Binder design against a bacterial heptose bisphosphate phosphatase

This site on D,D-heptose 1,7-bisphosphate phosphatase sets a mixed chemical problem: an acidic helix lies beside nonpolar side chains and glycine-containing loop surface, so a binder must handle both charge and shape. The starting design is a 71-residue minibinder that meets the site mainly with a loop and its third helix. All structures and binding effects here are computed, not measured.

Target: MLIILDRDGVINEYDGNYICCADDWHPIPGSIEAVARLCNAGHRIAIATNQSGIARGFYGLEELEAMHEKLECLVEAAGGCIDIIAYCPHHPDDHCHCRKPLTGLLEQIQSHYRLDSLDGAIMVGDSRKDLEAGVAGHCQPVLVRTGNGQDTERHLDARPIPGTEVVVYDNLSNFTDALLSAEGW

Starting binder: MELTPEEILAMDYEEFRALKERMREEGVSLEGPDPLPGMTPEEIFALAKREAAANFRRFLRRERLRERRAR

Modelled complex:
Amino acid sequence: MLIILDRDGVINEYDGNYICCADDWHPIPGSIEAVARLCNAGHRIAIATNQSGIARGFYGLEELEAMHEKLECLVEAAGGCIDIIAYCPHHPDDHCHCRKPLTGLLEQIQSHYRLDSLDGAIMVGDSRKDLEAGVAGHCQPVLVRTGNGQDTERHLDARPIPGTEVVVYDNLSNFTDALLSAEGW
Amino acid sequence: MELTPEEILAMDYEEFRALKERMREEGVSLEGPDPLPGMTPEEIFALAKREAAANFRRFLRRERLRERRAR
């Protein structure tokens, strides 16, 4: 199946501050291996990430590319592959269509696979905007507690997303264990 | 395919347009994000080639993985 991952707080460590270069980009323990395990089980892996630091001038495309090269090299060394990294470089005030919770990044990924719909895909995130983008894009939303995920879970308890159930895991590795063990997922 | 990511970056507009059409027919998307406000046409073209090269590099990684598993 298609699994769409947020980057910050799902794959790499994230405390809410901008990550501006590859030297400051660090995988969450177990996340690279989880991506590789999902690939080896026959799943397709895409990334959808908001990167407003580019429009804000905190880093450029060269720095983002270096971060993604580091990520992709680590995944390849673990025996996996990422098919596409869709990112939004815009400022929130740019009124683009790609910044989550809007669905433009999911539409880019859908087009990459030449799919008629994203039905049956999973969207894994650590923030409400990831889950809302997933729901609007017809994906099953999954929350991880890494990054902002504990705060997100608390806010979801108070104000659920209508019409869907959000499945919650401690981290990407825990989600992977559950998915690969549960043949009925 | 004998193409490299570096060759994509060096293409002129007509070569790049032809590449995108050919890769689409083969089921490989070379599309990237929408441009930022205020970018010149030259900057937009450079961004498009940069994203196509990145996507092509990912395609090559997928092909290497497939080849290793077939051995």
């Amino acid at each position: 199946m298609l699994i769409i991952l947020d980057r910050d707080g799902v794959i790499n460590e994230y405390d809410g501050n901008y990550i501006c270069c590859a030297d400051d980009w660090h995988p969450i323990p177990g996340s690279i291996e989880a991506v590789a395990r999902l690939c080896n089980a026959g799943h397709r892996i895409a990334i959808a990430t908001n990167q407003s630091g580019i429009a804000r001038g905190f880093y450029g495309l060269e720095e983002l590319e270096a971060m993604h090269e580091k990520l992709e090299c680590l995944v390849e060394a673990a025996g996996g592959c990422i098919d596409i990294i869709a990112y939004c470089p815009h400022h929130p005030d740019d009124h683009c269509h790609c910044r989550k919770p809007l669905t433009g990044l999911l539409e880019q990924i859908q087009s990459h696979y030449r799919l008629d719909s994203l039905d049956g895909a999973i969207m894994v995130g650590d923030s409400r905007k990831d889950l809302e983008a997933g729901v609007a894009g017809h994906c099953q939303p999954v929350l991880v507690r890494t990054g902002n995920g504990q705060d997100t879970e608390r806010h979801l308890d108070a104000r659920p997303i209508p019409g869907t159930e959000v499945v919650v895991y401690d981290n990407l590795s825990n989600f992977t264990d559950a998915l690969l063990s549960a043949e009925g997922w | 395919m004998e193409l490299t990511p570096e060759e994509i970056l060096a293409m002129d507009y007509e070569e790049f347009r032809a590449l995108k059409e050919r890769m689409r027919e083969e089921g490989v998307s070379l599309e990237g994000p929408d441009p930022l406000p205020g970018m010149t046409p030259e900057e937009i073209f450079a961004l498009a080639k940069r994203e196509a090269a990145a996507n092509f590099r990912r395609f090559l990684r997928r092909e290497r993985l497939r080849e290793r598993r077939a051995r």

Each trial applies its swaps to the running best and is compared with it.

Trial 1. E51Y/R64E replaces binder E51, which hydrogen-bonds to target Y87, and binder R64, which forms a salt bridge with target E76. The pair is computed to be unfavorable. Y51 still rests against Y87 but hydrogen-bonds to target Q108 instead, E64 finds no lasting partner, and binder R61 loses its bridges to target E69 and E72. Weaker charge pairing is a plausible cause, though either swap could be responsible.

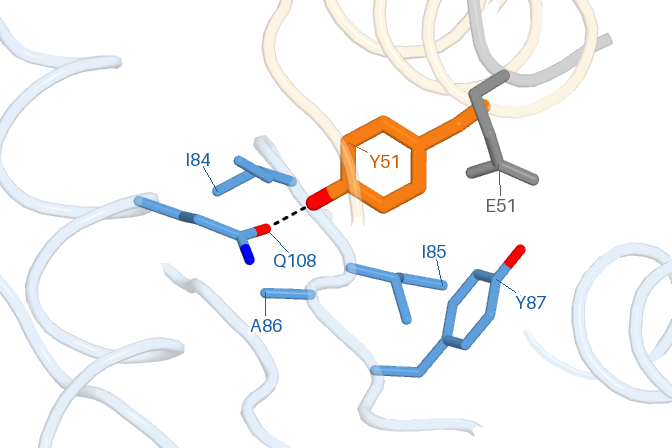
E51Y near target Y87 and Q108, with the old side chain gray, the new one orange and target residues blue. Only one of the repeated predictions is pictured each time, with dashes for its possible hydrogen bonds; the text follows the consensus of the predictions, so the two can differ.

Trial 2. L65F changes a leucine on the binder's third helix that only grazes target loop residues G79, G80 and C81. The swap is predicted to be helpful and enters the running best. F65 lies against all three and reaches target C39. Glycines leave their backbone exposed, and a broad, flat ring probably covers it better than leucine does.

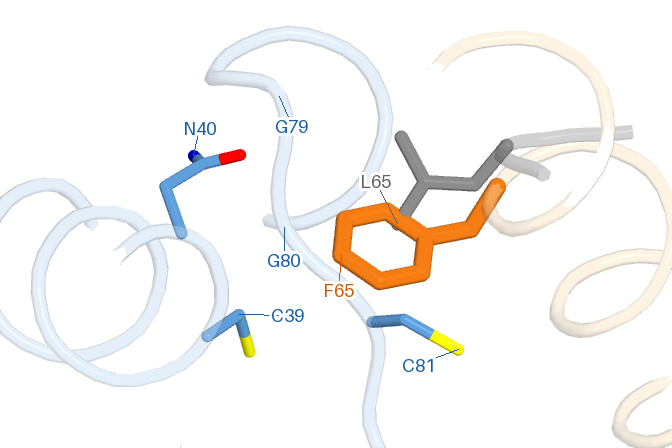
L65F beside target C39, G79, G80 and C81.

Trial 3. P33E alters a binder loop proline that nestles against target Y87 and P89. The change is computed to be unfavorable. E33 hydrogen-bonds to Q108 and the Y87 backbone of the target but leaves P89, and neighboring binder D34 loses its backbone hydrogen bond to target H90. Proline's fit and stiffness may matter more than added polar bonds.

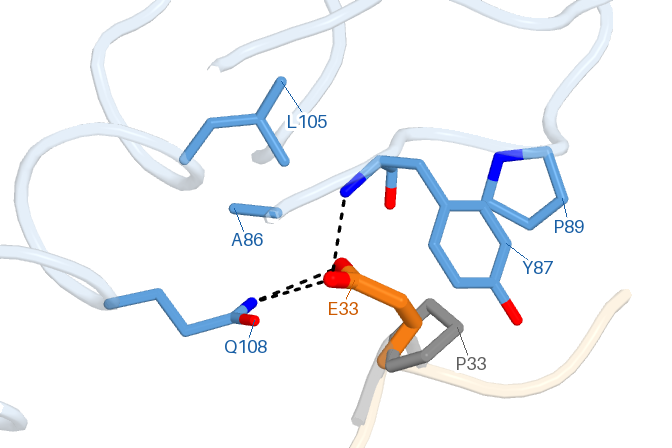
P33E near target Y87, P89 and Q108.

Trial 4. In E31F/R64E, the outgoing binder residues are loop E31, which brushes target Q108, and R64, paired with target E76. Together the swaps are predicted to be harmful. F31 settles against target I84, Q108 and H112, while E64 puts a negative charge beside E76. Repulsion may outweigh the new packing, although R64E is never tested alone.

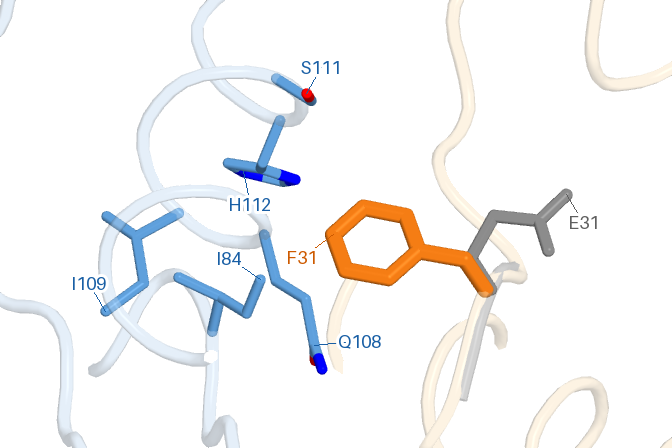
E31F among target I84, Q108 and H112.

Trial 5. P37K puts lysine in place of the binder loop proline that leans on target D94. This is computed to be strongly unfavorable. The model cannot place the binder reliably, so there are no new contacts to read. Lysine beside aspartate looks attractive, but the loop may depend on proline for its shape.

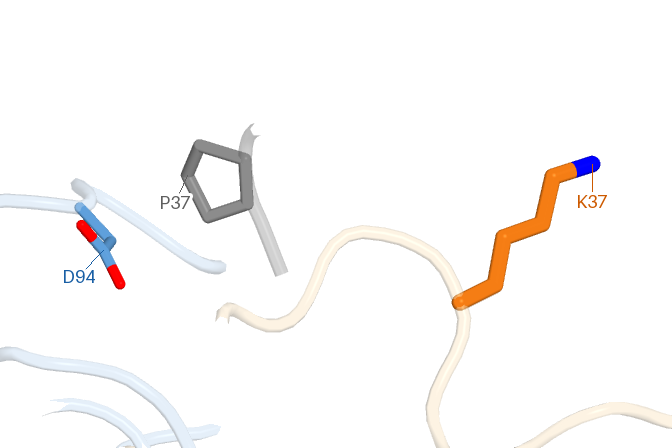
P37K near target D94, with the variant laid onto the earlier design's pose.

Trial 6. G32P/F65L changes binder G32, in faint contact with target Q108, and removes the ring covering target C39 and G79 to C81. The predicted harm is large. L65 keeps only G80, P32 has no persistent contact, and the binder loop loses its P33 contact with target P89 and its D34 bond to target H90. Losing the ring probably costs something, given trial 2, and proline may also distort the loop.

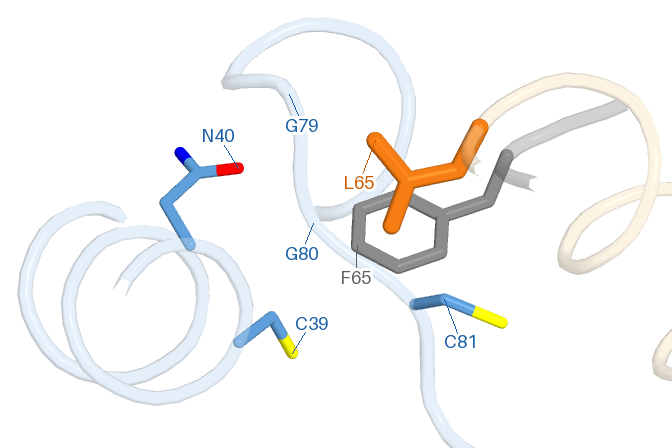
F65L beside target C39, G79, G80 and C81.

Trial 7. L36Y/R50W puts aromatics in place of binder L36, which sits against target P89 and H90, and binder R50, salt-bridged to target E65. The result is computed to be very unfavorable. Y36 trades H90 for target I54, and W50 lies on target L61 and E62 with no bridge. The added bulk apparently fails to repay the lost contacts, but the swaps cannot be judged separately.

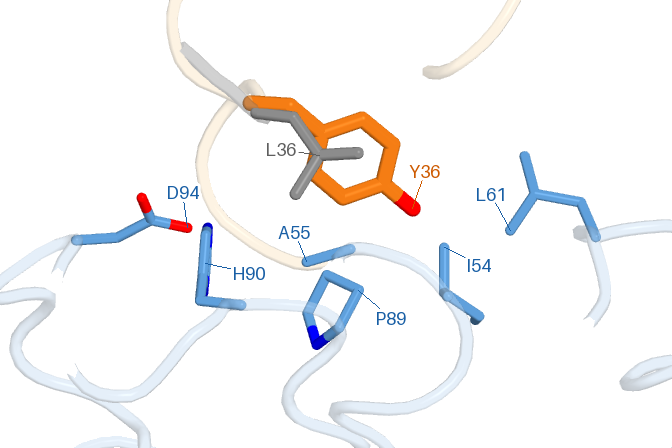
L36Y near target I54, P89 and H90.

Trial 8. F65W enlarges the binder ring that spans target C39 and G79 to C81. The swap is predicted to be harmless but brings no clear gain, so F65 stays. W65 keeps C39, G80 and C81 and hydrogen-bonds to the G79 backbone. Phenylalanine seems to cover the useful surface already.

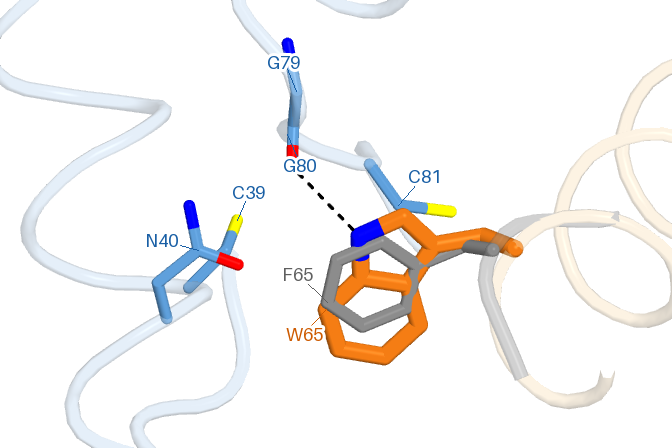
F65W beside target C39, G79, G80 and C81.

Trial 9. P35K replaces a binder loop proline whose backbone hydrogen-bonded to target H90 in the model. Lysine here is computed to be unfavorable. K35 keeps that bond, so the contacts do not explain the result; a floppier loop is one possibility.

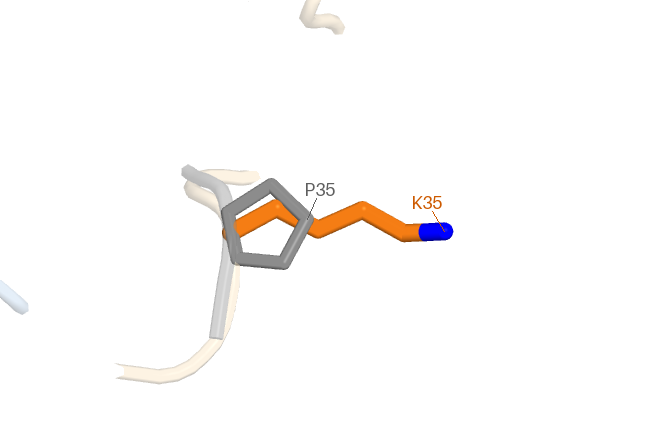
P35K, with no target residue close enough to be drawn.

Trial 10. P35M/R50Q changes the same binder proline by target H90, along with the arginine bridging to target E65. The combination is predicted to be very harmful. M35 hardly reaches H90, binder D34 loses its bond there too, and Q50 offers only a hydrogen bond to target E62. A loosened loop and a lost charge pair could both contribute.

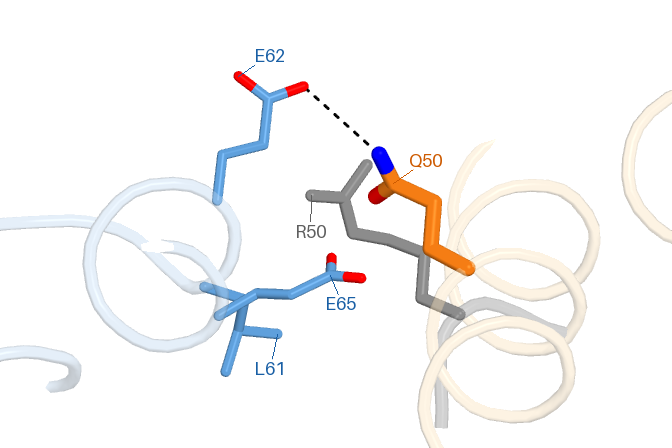
R50Q near target L61, E62 and E65.

Trial 11. G32T/R62Q replaces binder G32, at the edge of target Q108, and binder R62, which touches target C81 and forms a salt bridge with D83. These swaps are computed to be unfavorable. T32 remains marginal, while Q62 keeps C81 but reduces the bridge to a hydrogen bond. The missing charge may matter, as may the loss of glycine's backbone freedom.

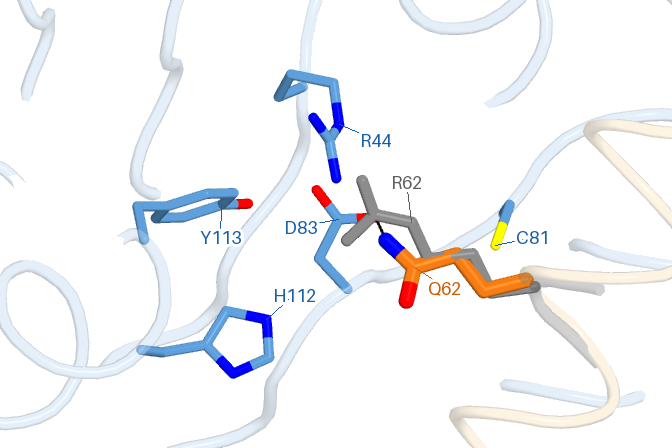
R62Q near target R44, C81 and D83.

Trial 12. R62K/F65Y changes the binder's partner for target D83 and its ring over the target's glycine loop. The prediction is essentially neutral, and the running best stands. K62 preserves the bridge, while Y65 rests on target G80 and C81 and hydrogen-bonds to N40 and the C39 backbone. Keeping a cation and an aromatic ring appears sufficient.

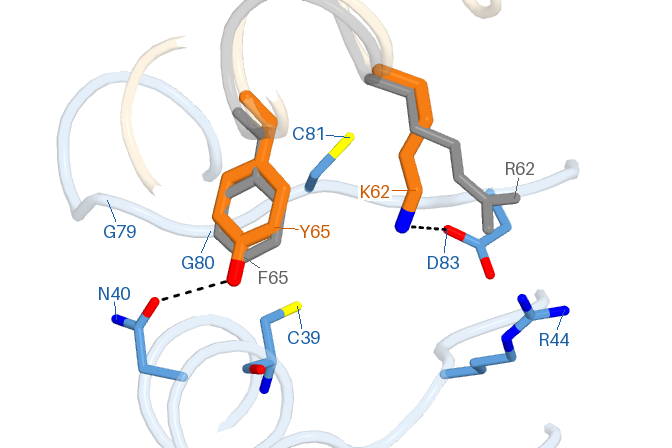
R62K/F65Y near target C39, N40, C81 and D83.

Trial 13. E31K/R58Y replaces binder E31, lightly touching target Q108, and binder R58, which bridges to target E72 and stretches along I82 to I85. The pair is computed to be strongly unfavorable. No trustworthy binding pose emerges. Tyrosine cannot supply arginine's combination of reach and charge, though the charge reversal at 31 could also be the cause.

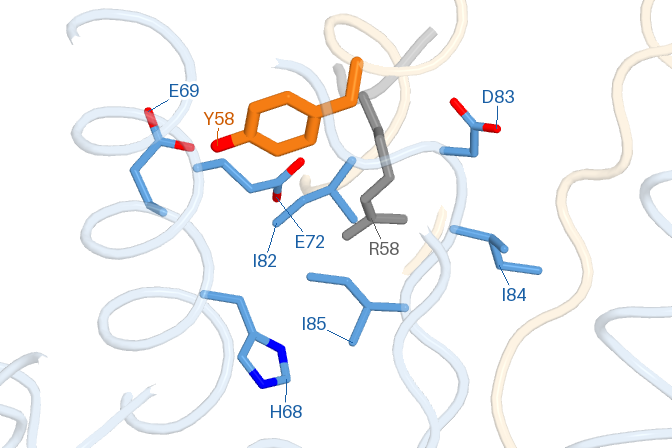
R58Y near target E72 and I82 to I85, with the variant laid onto the earlier design's pose.

Trial 14. E31R/R61Q changes binder E31 by target Q108 again, plus binder R61, which bridges to target E69 and E76. Severe harm is predicted, and the binder's placement becomes uncertain. Removing a cation from this acidic patch is a likely cause, but as in trial 13, a new positive charge at 31 confounds the reading.

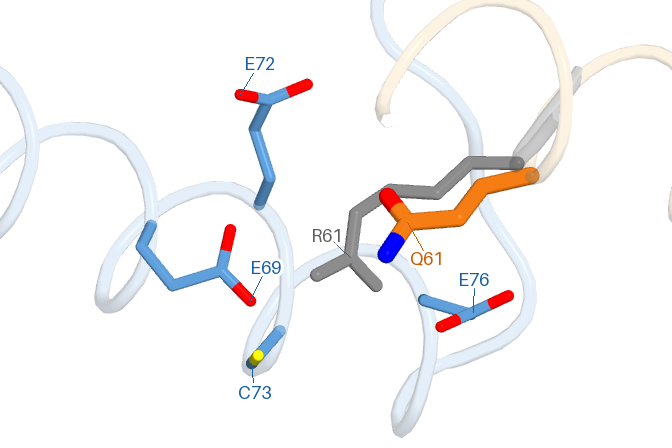
R61Q near target E69, E72 and E76, with the variant laid onto the earlier design's pose.

Trial 15. E31T/I44R replaces binder E31, at the fringe of target Q108, and binder I44, a third-helix residue with no lasting target contact. The pair is computed to be favorable and joins the running best. T31 only skims target I84 and Q108, and the binder's R44 finds no steady partner. Elsewhere, binder R57 gains a bridge to target E69 and binder R50 settles against target E65. The effect may be indirect, perhaps through a more positive overall charge, and neither swap can be credited alone.

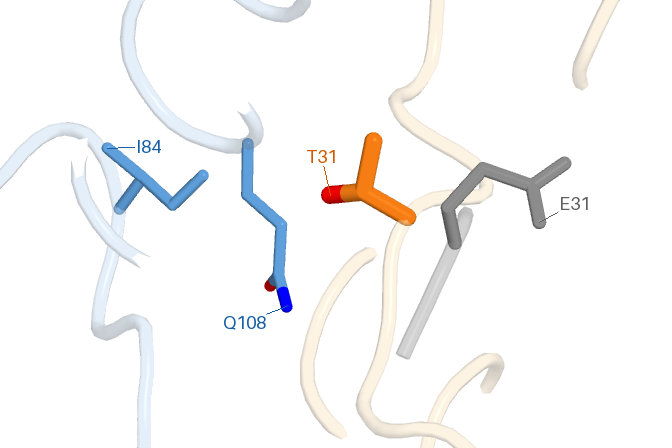
E31T near target I84 and Q108.

The best design overall carries E31T/I44R/L65F. It is predicted to bind far better than the start, with a confidently modelled interface.

Final binder: MELTPEEILAMDYEEFRALKERMREEGVSLTGPDPLPGMTPEERFALAKREAAANFRRFLRRERFRERRAR

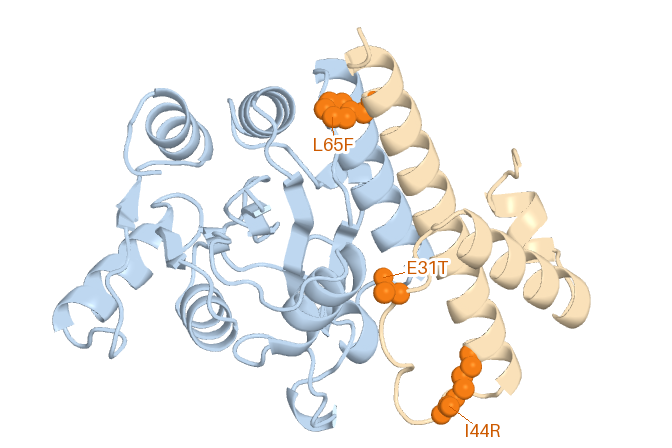
The final complex, with the target pale blue, the binder pale orange and side chains that differ from the start as orange spheres.

The predictions favor an aromatic ring at binder position 65, over target C39 and G79 to C81. Phenylalanine suffices, and tryptophan or tyrosine appears tolerated. They also favor long cations along the third helix: binder R50, R57, R58, R61 and R64 meet target E62, E65, E69, E72 and E76, and arginine or lysine at 62 meets target D83. Evidence for these charges comes from modelled contacts and paired swaps, so their individual worth is uncertain.

Around target Y87, P89, H90 and D94, the predictions favor keeping binder P33, P35 and P37, each supported by a single swap, and more tentatively G32, L36 and E51. They argue against replacing those prolines with charged residues, removing the helix's positive charges, or placing an acid opposite target E76, even in a design that gains contacts elsewhere.